Side-chain changes in a nanobody against a ribosomal L7/L12 domain protein

The site posed a problem of mixed chemistry: a helical surface on which methionine and alanines lay among aspartates, arginines and other polar residues. A binder had to cover the nonpolar groups while accommodating the charges beside them. The target was the ribosomal protein L7/L12 C-terminal domain-containing protein of Henriciella mobilis, possibly just one domain of it, and the binder was a 118-residue nanobody.

Target sequence: MDVYFETIAQTPVLITLAAVALVAYWFGKASGGPAPDRAQEQADIARATRSLTANQKMQIDAAIDARRKIEAIRIMRGATGLGLKQSKEAVDARIRERDLTDKA

Starting nanobody: QVQLQESGGGLVQAGGSLRLSCAASGTINRIYLAGWYRQAPGKEREFVATINNSGRMDYADSVKGRFTISRDNAKNTVYLQMNSLKPEDTAVYYCAVGLTPDFSKVYWGQGTQVTVSS

Backbone model:
Amino acid sequence: MDVYFETIAQTPVLITLAAVALVAYWFGKASGGPAPDRAQEQADIARATRSLTANQKMQIDAAIDARRKIEAIRIMRGATGLGLKQSKEAVDARIRERDLTDKA
Amino acid sequence: QVQLQESGGGLVQAGGSLRLSCAASGTINRIYLAGWYRQAPGKEREFVATINNSGRMDYADSVKGRFTISRDNAKNTVYLQMNSLKPEDTAVYYCAVGLTPDFSKVYWGQGTQVTVSS
């Protein structure tokens, strides 16, 4: 019984371990899908912007159309209580919505 | 101060048309955005249409293709042509204007009732 055959016979074990590691790597990688907190953040922004009064919406739209984006963000922040970043995102979303409406 | 007077509301059959007018008076040289909002009983006041000084128009999705906003600068009047009216268009329609540079001030009319019967 040659020692060489025992060494060669262990090759399938190494292939099996590599396959298990690759599957574990894929499961680890597959968990990197869209973060739930980003979806919740967008929902929070949408909820806050739905709570705007018609007066506040008109103020924001007027500032947007006057090319006073910083002022629109200030008004959004004061009206909704959103943070600065979320208020900017809300104003950016309103600009995009109005651009689609304008092209209609 | 700016004062707004709406007119042209009334009762109309479904499929009919109405033209709303909003006449602005007072210090009007700084009106940057003018438009219409509407409020049905028990609902929040919702956006309908706006027009700015450059003629850029914006519409709510629910009225696109049926309503047309326009402005007569010589008369300082904003119009809303409402065609193909539906019962769900029933509301009080309010004219609104936004001024520069003080965006904290929006002026509103008293409203005009639009009722669309089926």

Residues are numbered sequentially along each chain, not by an antibody scheme. All structures and outcomes were computed, so statements about binding reflect predicted interface quality and were never checked by experiment. Each trial was made on the incumbent, the best design up to that point.

Trial 1. G35R, in CDR1, sharply decreased predicted affinity. The glycine had only grazed target M58, and with arginine in its place the nanobody could not be positioned reliably. A long, charged side chain may have found no room there, though no dependable contacts were available to confirm it.

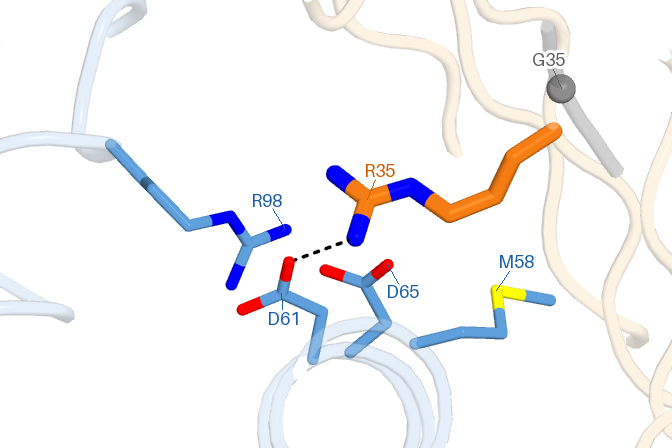
G35R near target M58, D61, D65 and R98, with the old side chain in gray, the new one in orange and target residues in blue. Here and below, any dashes link polar atoms that lie close in one sampled model; the description keeps to bonds found in a majority of the models.

Trial 2. M57N, in CDR2, came out behind the starting design in the prediction. The methionine had made only glancing contact with target D102, and the variant gave no trustworthy binding geometry. So marginal a contact did not explain the loss.

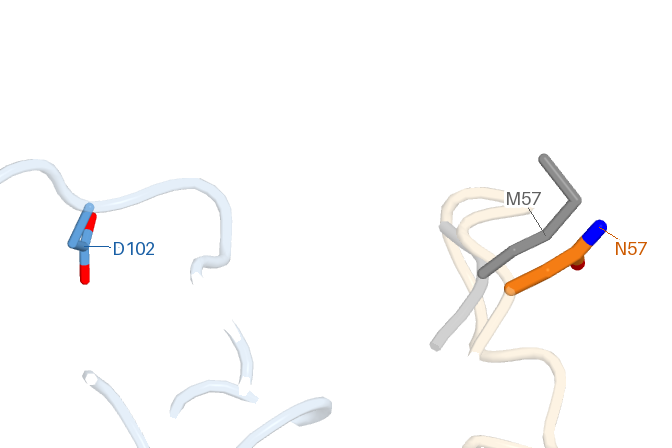
M57N beside target D102.

Trial 3. D58H, also in CDR2, increased predicted affinity. The aspartate had formed a salt bridge with target R98. Histidine instead hydrogen-bonded to both the side chain and the backbone of that arginine, and packed against it and target D102. Nearby, binder R56 lost its salt bridge to target D65 but also escaped the like charge of target R98. A ring able to both pack and hydrogen-bond may have suited this largely acidic stretch better than a carboxylate. The variant became the incumbent.

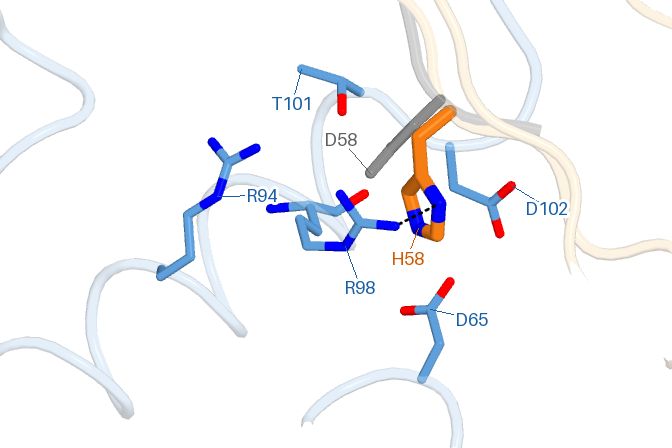
D58H among target D65, R94, R98, T101 and D102.

Trial 4. V106L, in CDR3, was predicted to be severely damaging. Valine had rested against target M58 and Q59, whereas the leucine variant had no reliable placement. Since both residues are nonpolar, the longer reach or different branching of leucine was the likely difficulty.

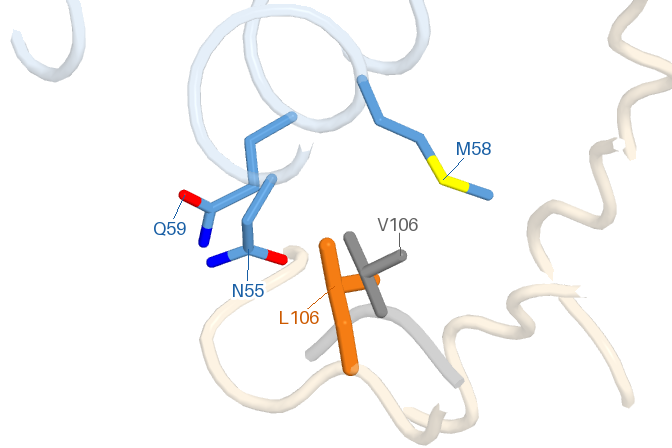
V106L with target N55, M58 and Q59.

Trial 5. Y32F, in CDR1, was computed to be favorable. Tyrosine had packed against target D65 and A66 and hydrogen-bonded to the D65 backbone. Phenylalanine kept the packing without that bond, suggesting that the hydroxyl had not repaid the cost of taking it out of water. The change was carried forward alongside D58H.

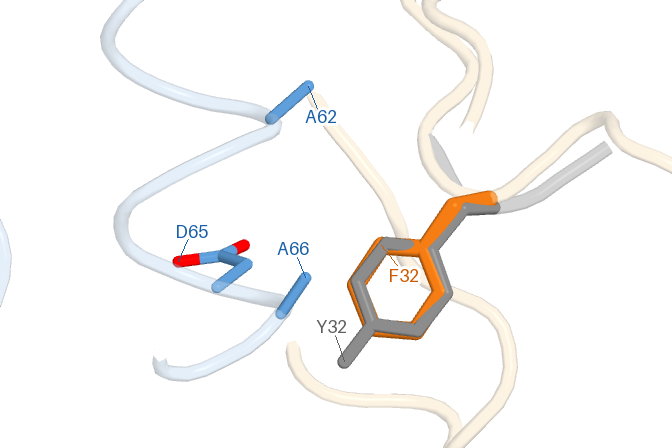
Y32F with target A62, D65 and A66.

Trial 6. G98A/K105E, both in CDR3, gave much lower predicted affinity. Alanine skimmed target M58 and A62 just as glycine had, and glutamate lost the lysine's faint contact with target Q59. Target D65 gained contacts with binder L33 and H58 but lost its packing with F32. Binder Y37 also left target A54, and H58 lost a hydrogen bond to target R98. The disturbance reached well beyond the changed residues and could not be assigned to either alone.

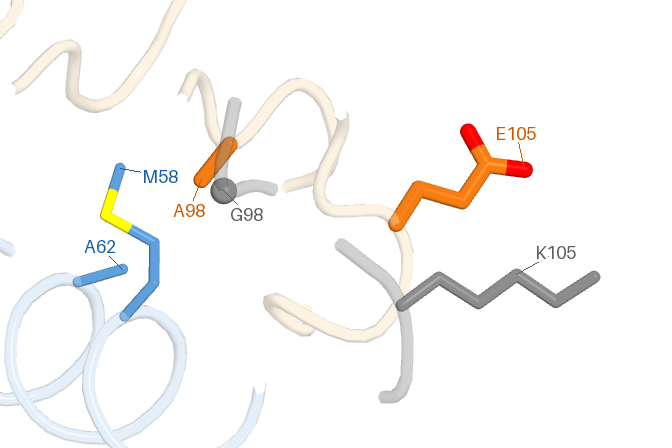
G98A/K105E with target M58 and A62.

Trial 7. G98V/F103L, again in CDR3, came out ahead in the prediction. Valine packed against target A62, which glycine had hardly reached. Phenylalanine had lain across target A62, A63, A66, R68 and E71, with a backbone hydrogen bond to Q59, while leucine only brushed A62, A66 and R68. Binder F32, R56 and H58 gained packing against target A62, D102 and T101, respectively, and binder V106 and K64 lost theirs against target Q59 and A104. Closer coverage of A62 may have outweighed the loss of the ring, but neither change was tested alone. Both entered the incumbent.

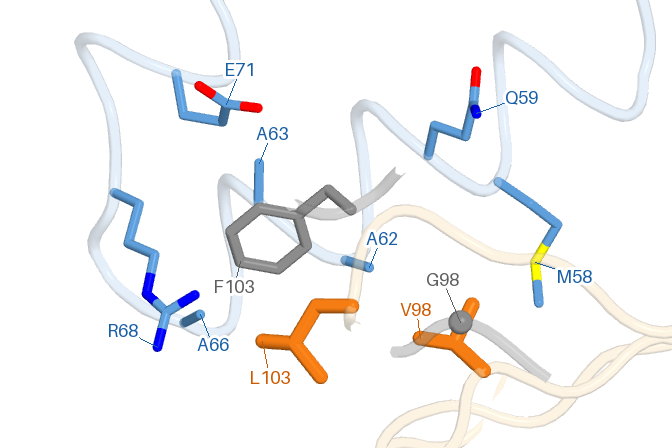
G98V/F103L with target M58, Q59, A62, A63, A66, R68 and E71.

Trial 8. With V98W/V106L, predicted affinity decreased. Tryptophan reached target M58 as well as A62, but leucine traded the packing of binder V106 against target N55 and M58 for a light touch on M58. The nanobody shifted: F32 came away from target A62, D65 and A66, L33 moved onto the latter two, and binder T50 hydrogen-bonded to D65. Added bulk may have displaced the binder, although the earlier result for V106L meant that tryptophan could not be singled out.

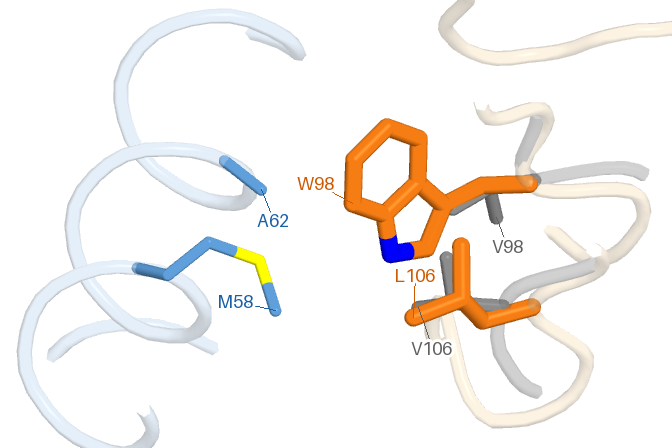
V98W/V106L with target M58 and A62, the old binder laid onto the new pose.

Trial 9. V98R was computed to be strongly unfavorable. Arginine kept the contact with target A62 and added M58, and binder L103 reached target E71. However, binder A96 lost its packing against M58, and S104 lost its backbone hydrogen bond to target Q59. A large charged group on this nonpolar patch was plausibly costly to bury and disruptive to its neighbors.

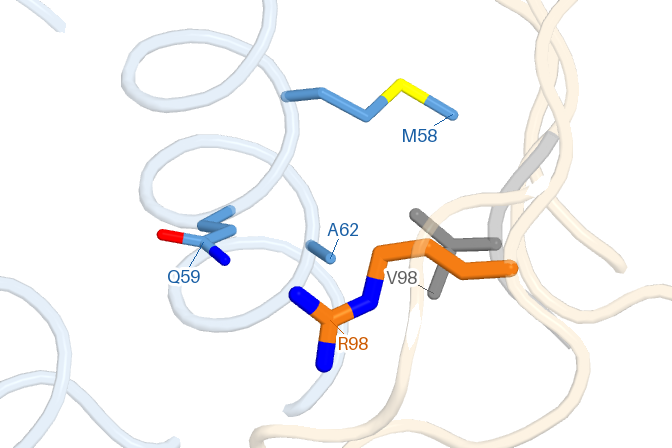
V98R with target M58, Q59 and A62.

Trial 10. R56S, in CDR2, left predicted affinity about the same. Arginine had formed salt bridges with target D99 and D102, whereas serine made no lasting contact. Binder H58 also lost packing against target T101, while V98 gained it against target M58. The salt bridges apparently contributed little net benefit, as often happens when water competes for the charges. The incumbent kept R56.

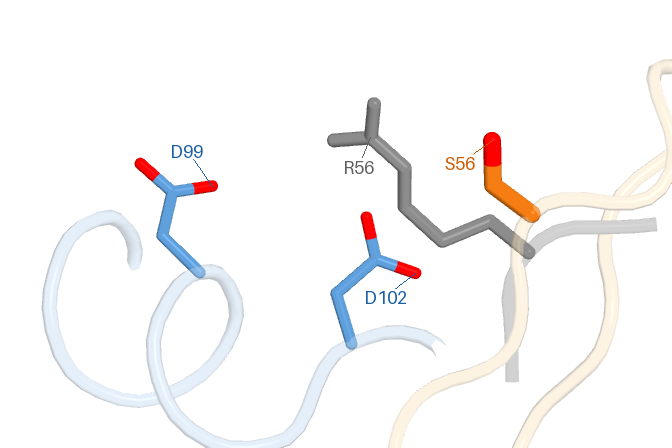
R56S with target D99 and D102.

Trial 11. V98I was predicted to be tolerated, with no clear gain. Isoleucine added target M58 to the valine's contact with A62, while binder H58 lost packing against target T101. Either beta-branched, nonpolar side chain seemed to fit, and valine stayed.

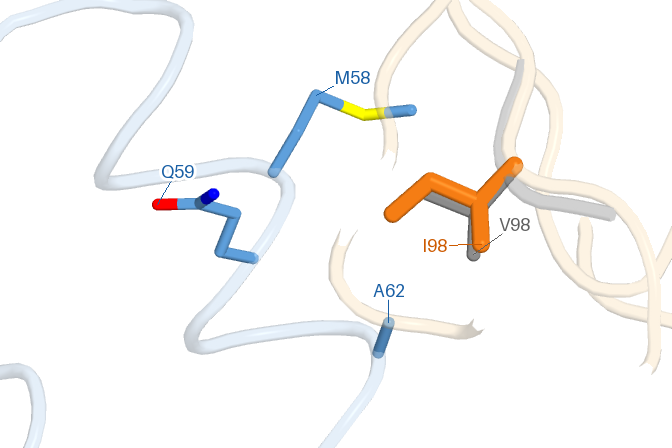
V98I with target M58, Q59 and A62.

Trial 12. L103Y/S104M, in CDR3, came out about level in the prediction. Tyrosine lost even the leucine's light contacts. Methionine preserved the serine's backbone hydrogen bond to target Q59 and packed against Q59, A62 and A63. Hydrogen bonds involving backbone groups also appeared between binder Y37, M57 and Y59 and target M58, K103 and T101, respectively, while binder H58 lost packing against T101. The added contacts brought no predicted advantage, and neither change was kept.

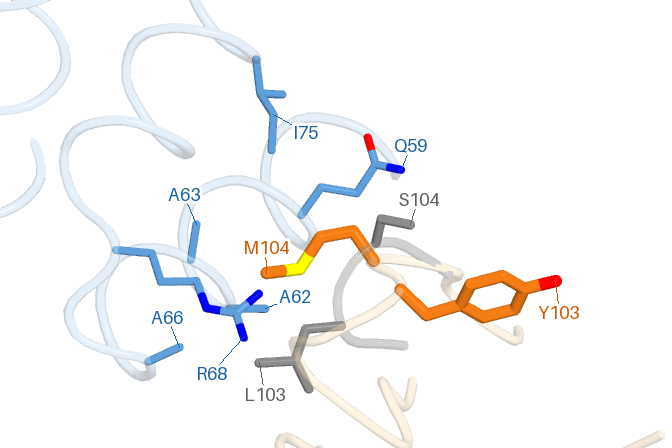
L103Y/S104M with target Q59, A62, A63, A66, R68 and I75.

Trial 13. R56E/V106G caused a large decrease in predicted affinity. The variant could not be placed with confidence, so only the old contacts offered clues. Glutamate would have faced the like charges of target D99 and D102, and glycine removed the side chain that had covered target N55 and M58. Because R56S had been tolerated, simple loss of arginine was a less likely cause than repulsion, lost packing or both.

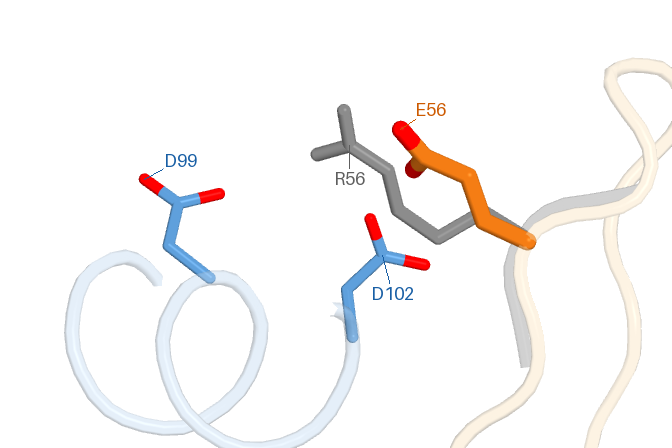
R56E with target D99 and D102, the variant laid onto the earlier design's pose.

Trial 14. L33T/L103G, spanning CDR1 and CDR3, fell far behind in the prediction. Binder L33 had packed against target M58, D61 and A62, and threonine no longer reached D61. Glycine exchanged the light contacts of L103 for a backbone hydrogen bond to target Q59. Binder F32 lost target A62 and D65, and N52 lost its hydrogen bond to D65. New bonds from binder T50 and Y59 to target R98 and T101 did not compensate. Thinner packing in CDR1 and a more flexible CDR3 were both possible causes.

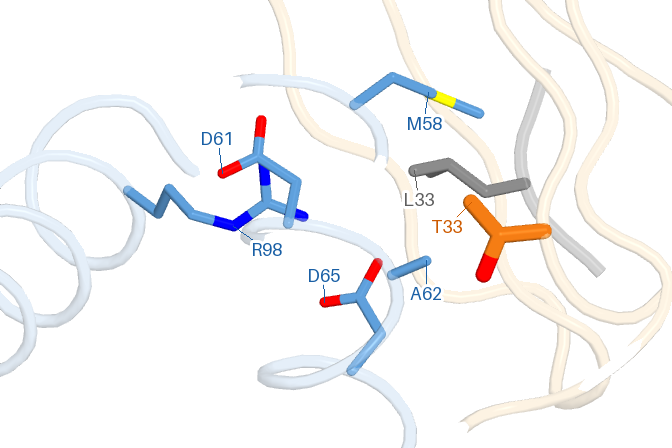
L33T with target M58, D61, A62, D65 and R98.

Trial 15. Predicted affinity was lower for L33Y/H58D. Tyrosine kept the leucine's partners and added target D65, but binder N52 lost its hydrogen bond to that residue and F32 left target A62. Histidine had packed against target E97, R98 and T101 and hydrogen-bonded to T101. Aspartate restored the salt bridge with target R98 at the price of lying near the negative D102. This agreed with trial 3, although the tyrosine may have shared responsibility.

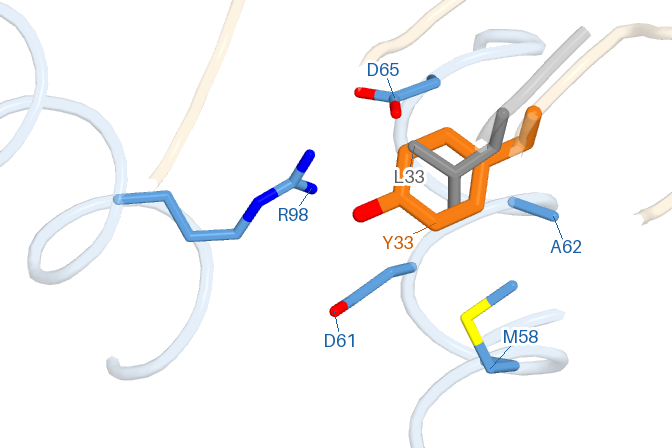
L33Y with target M58, D61, A62, D65 and R98.

Trial 16. P101G, in CDR3, was computed to be roughly neutral. Neither residue held a steady contact with the target, and the rigidity of proline appeared to matter little here. The incumbent was unchanged.

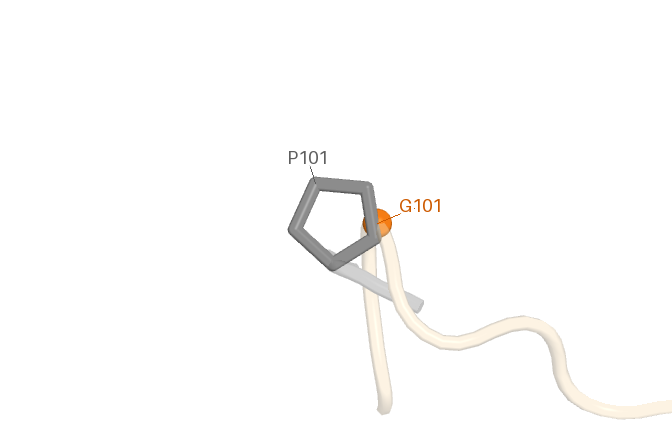
P101G, with no target residue close enough to be drawn.

Trial 17. S104T made no appreciable difference to predicted affinity. Threonine retained the hydrogen bond to target Q59, as methionine had. That bond came from the binder's backbone, which probably explained the latitude in side chain. Serine was retained.

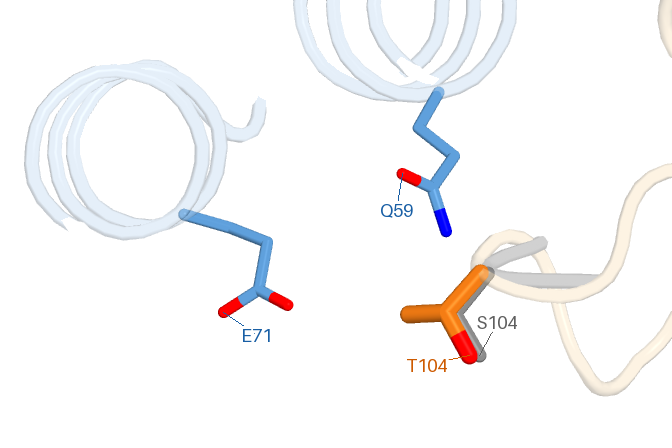
S104T with target Q59 and E71.

Trial 18. F32Y/T50M, in CDR1 and CDR2, was predicted to be highly damaging. Tyrosine still packed against target D65 and A66 and hydrogen-bonded to their backbone, but lost the phenylalanine's contact with A62. Methionine packed against target D61, where threonine had merely grazed target M58 and R98. Binder N52 again lost its hydrogen bond to D65. The direction matched trial 5, but the size of the loss could not be divided between the changes.

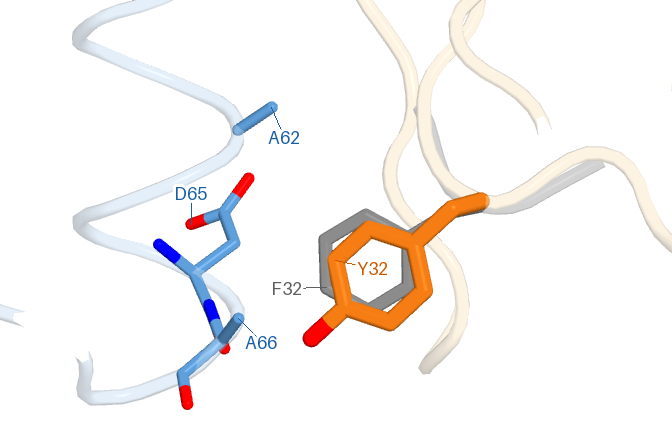
F32Y with target A62, D65 and A66.

The best design overall was the incumbent from trial 7, carrying Y32F/D58H/G98V/F103L. Its predicted affinity was far higher than that of the starting nanobody, and its interface was modelled with moderate confidence.

Final nanobody: QVQLQESGGGLVQAGGSLRLSCAASGTINRIFLAGWYRQAPGKEREFVATINNSGRMHYADSVKGRFTISRDNAKNTVYLQMNSLKPEDTAVYYCAVVLTPDLSKVYWGQGTQVTVSS

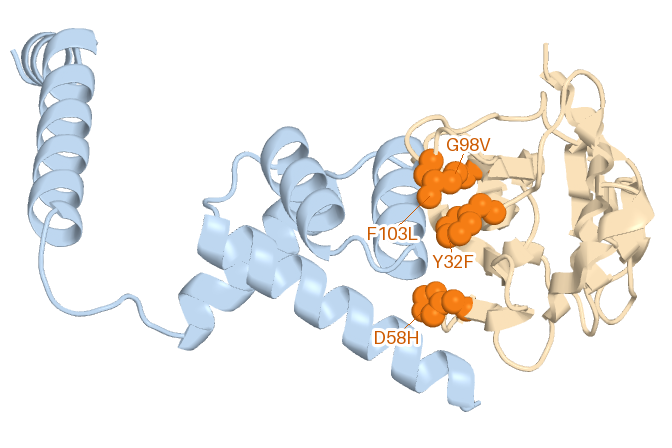
The whole final complex, with the target in pale blue, the binder in pale orange and the side chains that differ from the start as orange spheres.

The predictions favored closely fitted nonpolar coverage of the target helix running from A54 to A66. Binder framework residues Y37, R45 and W108 covered the A54 end, while L33, A96, V98 and V106 gathered around target M58 and A62. Phenylalanine was preferred to tyrosine at binder position 32, and valine or isoleucine suited position 98. Every variant replacing binder L33 or V106 fell behind, though only V106L was tested alone. So did every variant that lost the hydrogen bond from binder N52 to target D65, an association that was never isolated.

Against the charged target stretch from E97 to D102, the predictions favored histidine over aspartate at binder position 58, apparently for combining packing with hydrogen bonding. They allowed some freedom at binder positions 101 and 104, and the salt bridges of R56 were dispensable. They disfavored arginine at binder positions 35 and 98, asparagine at 57 and leucine at 106. On the weaker evidence of paired changes, they also argued against tryptophan at 98, glycine at 106 and an acidic residue at 56 facing target D99 and D102.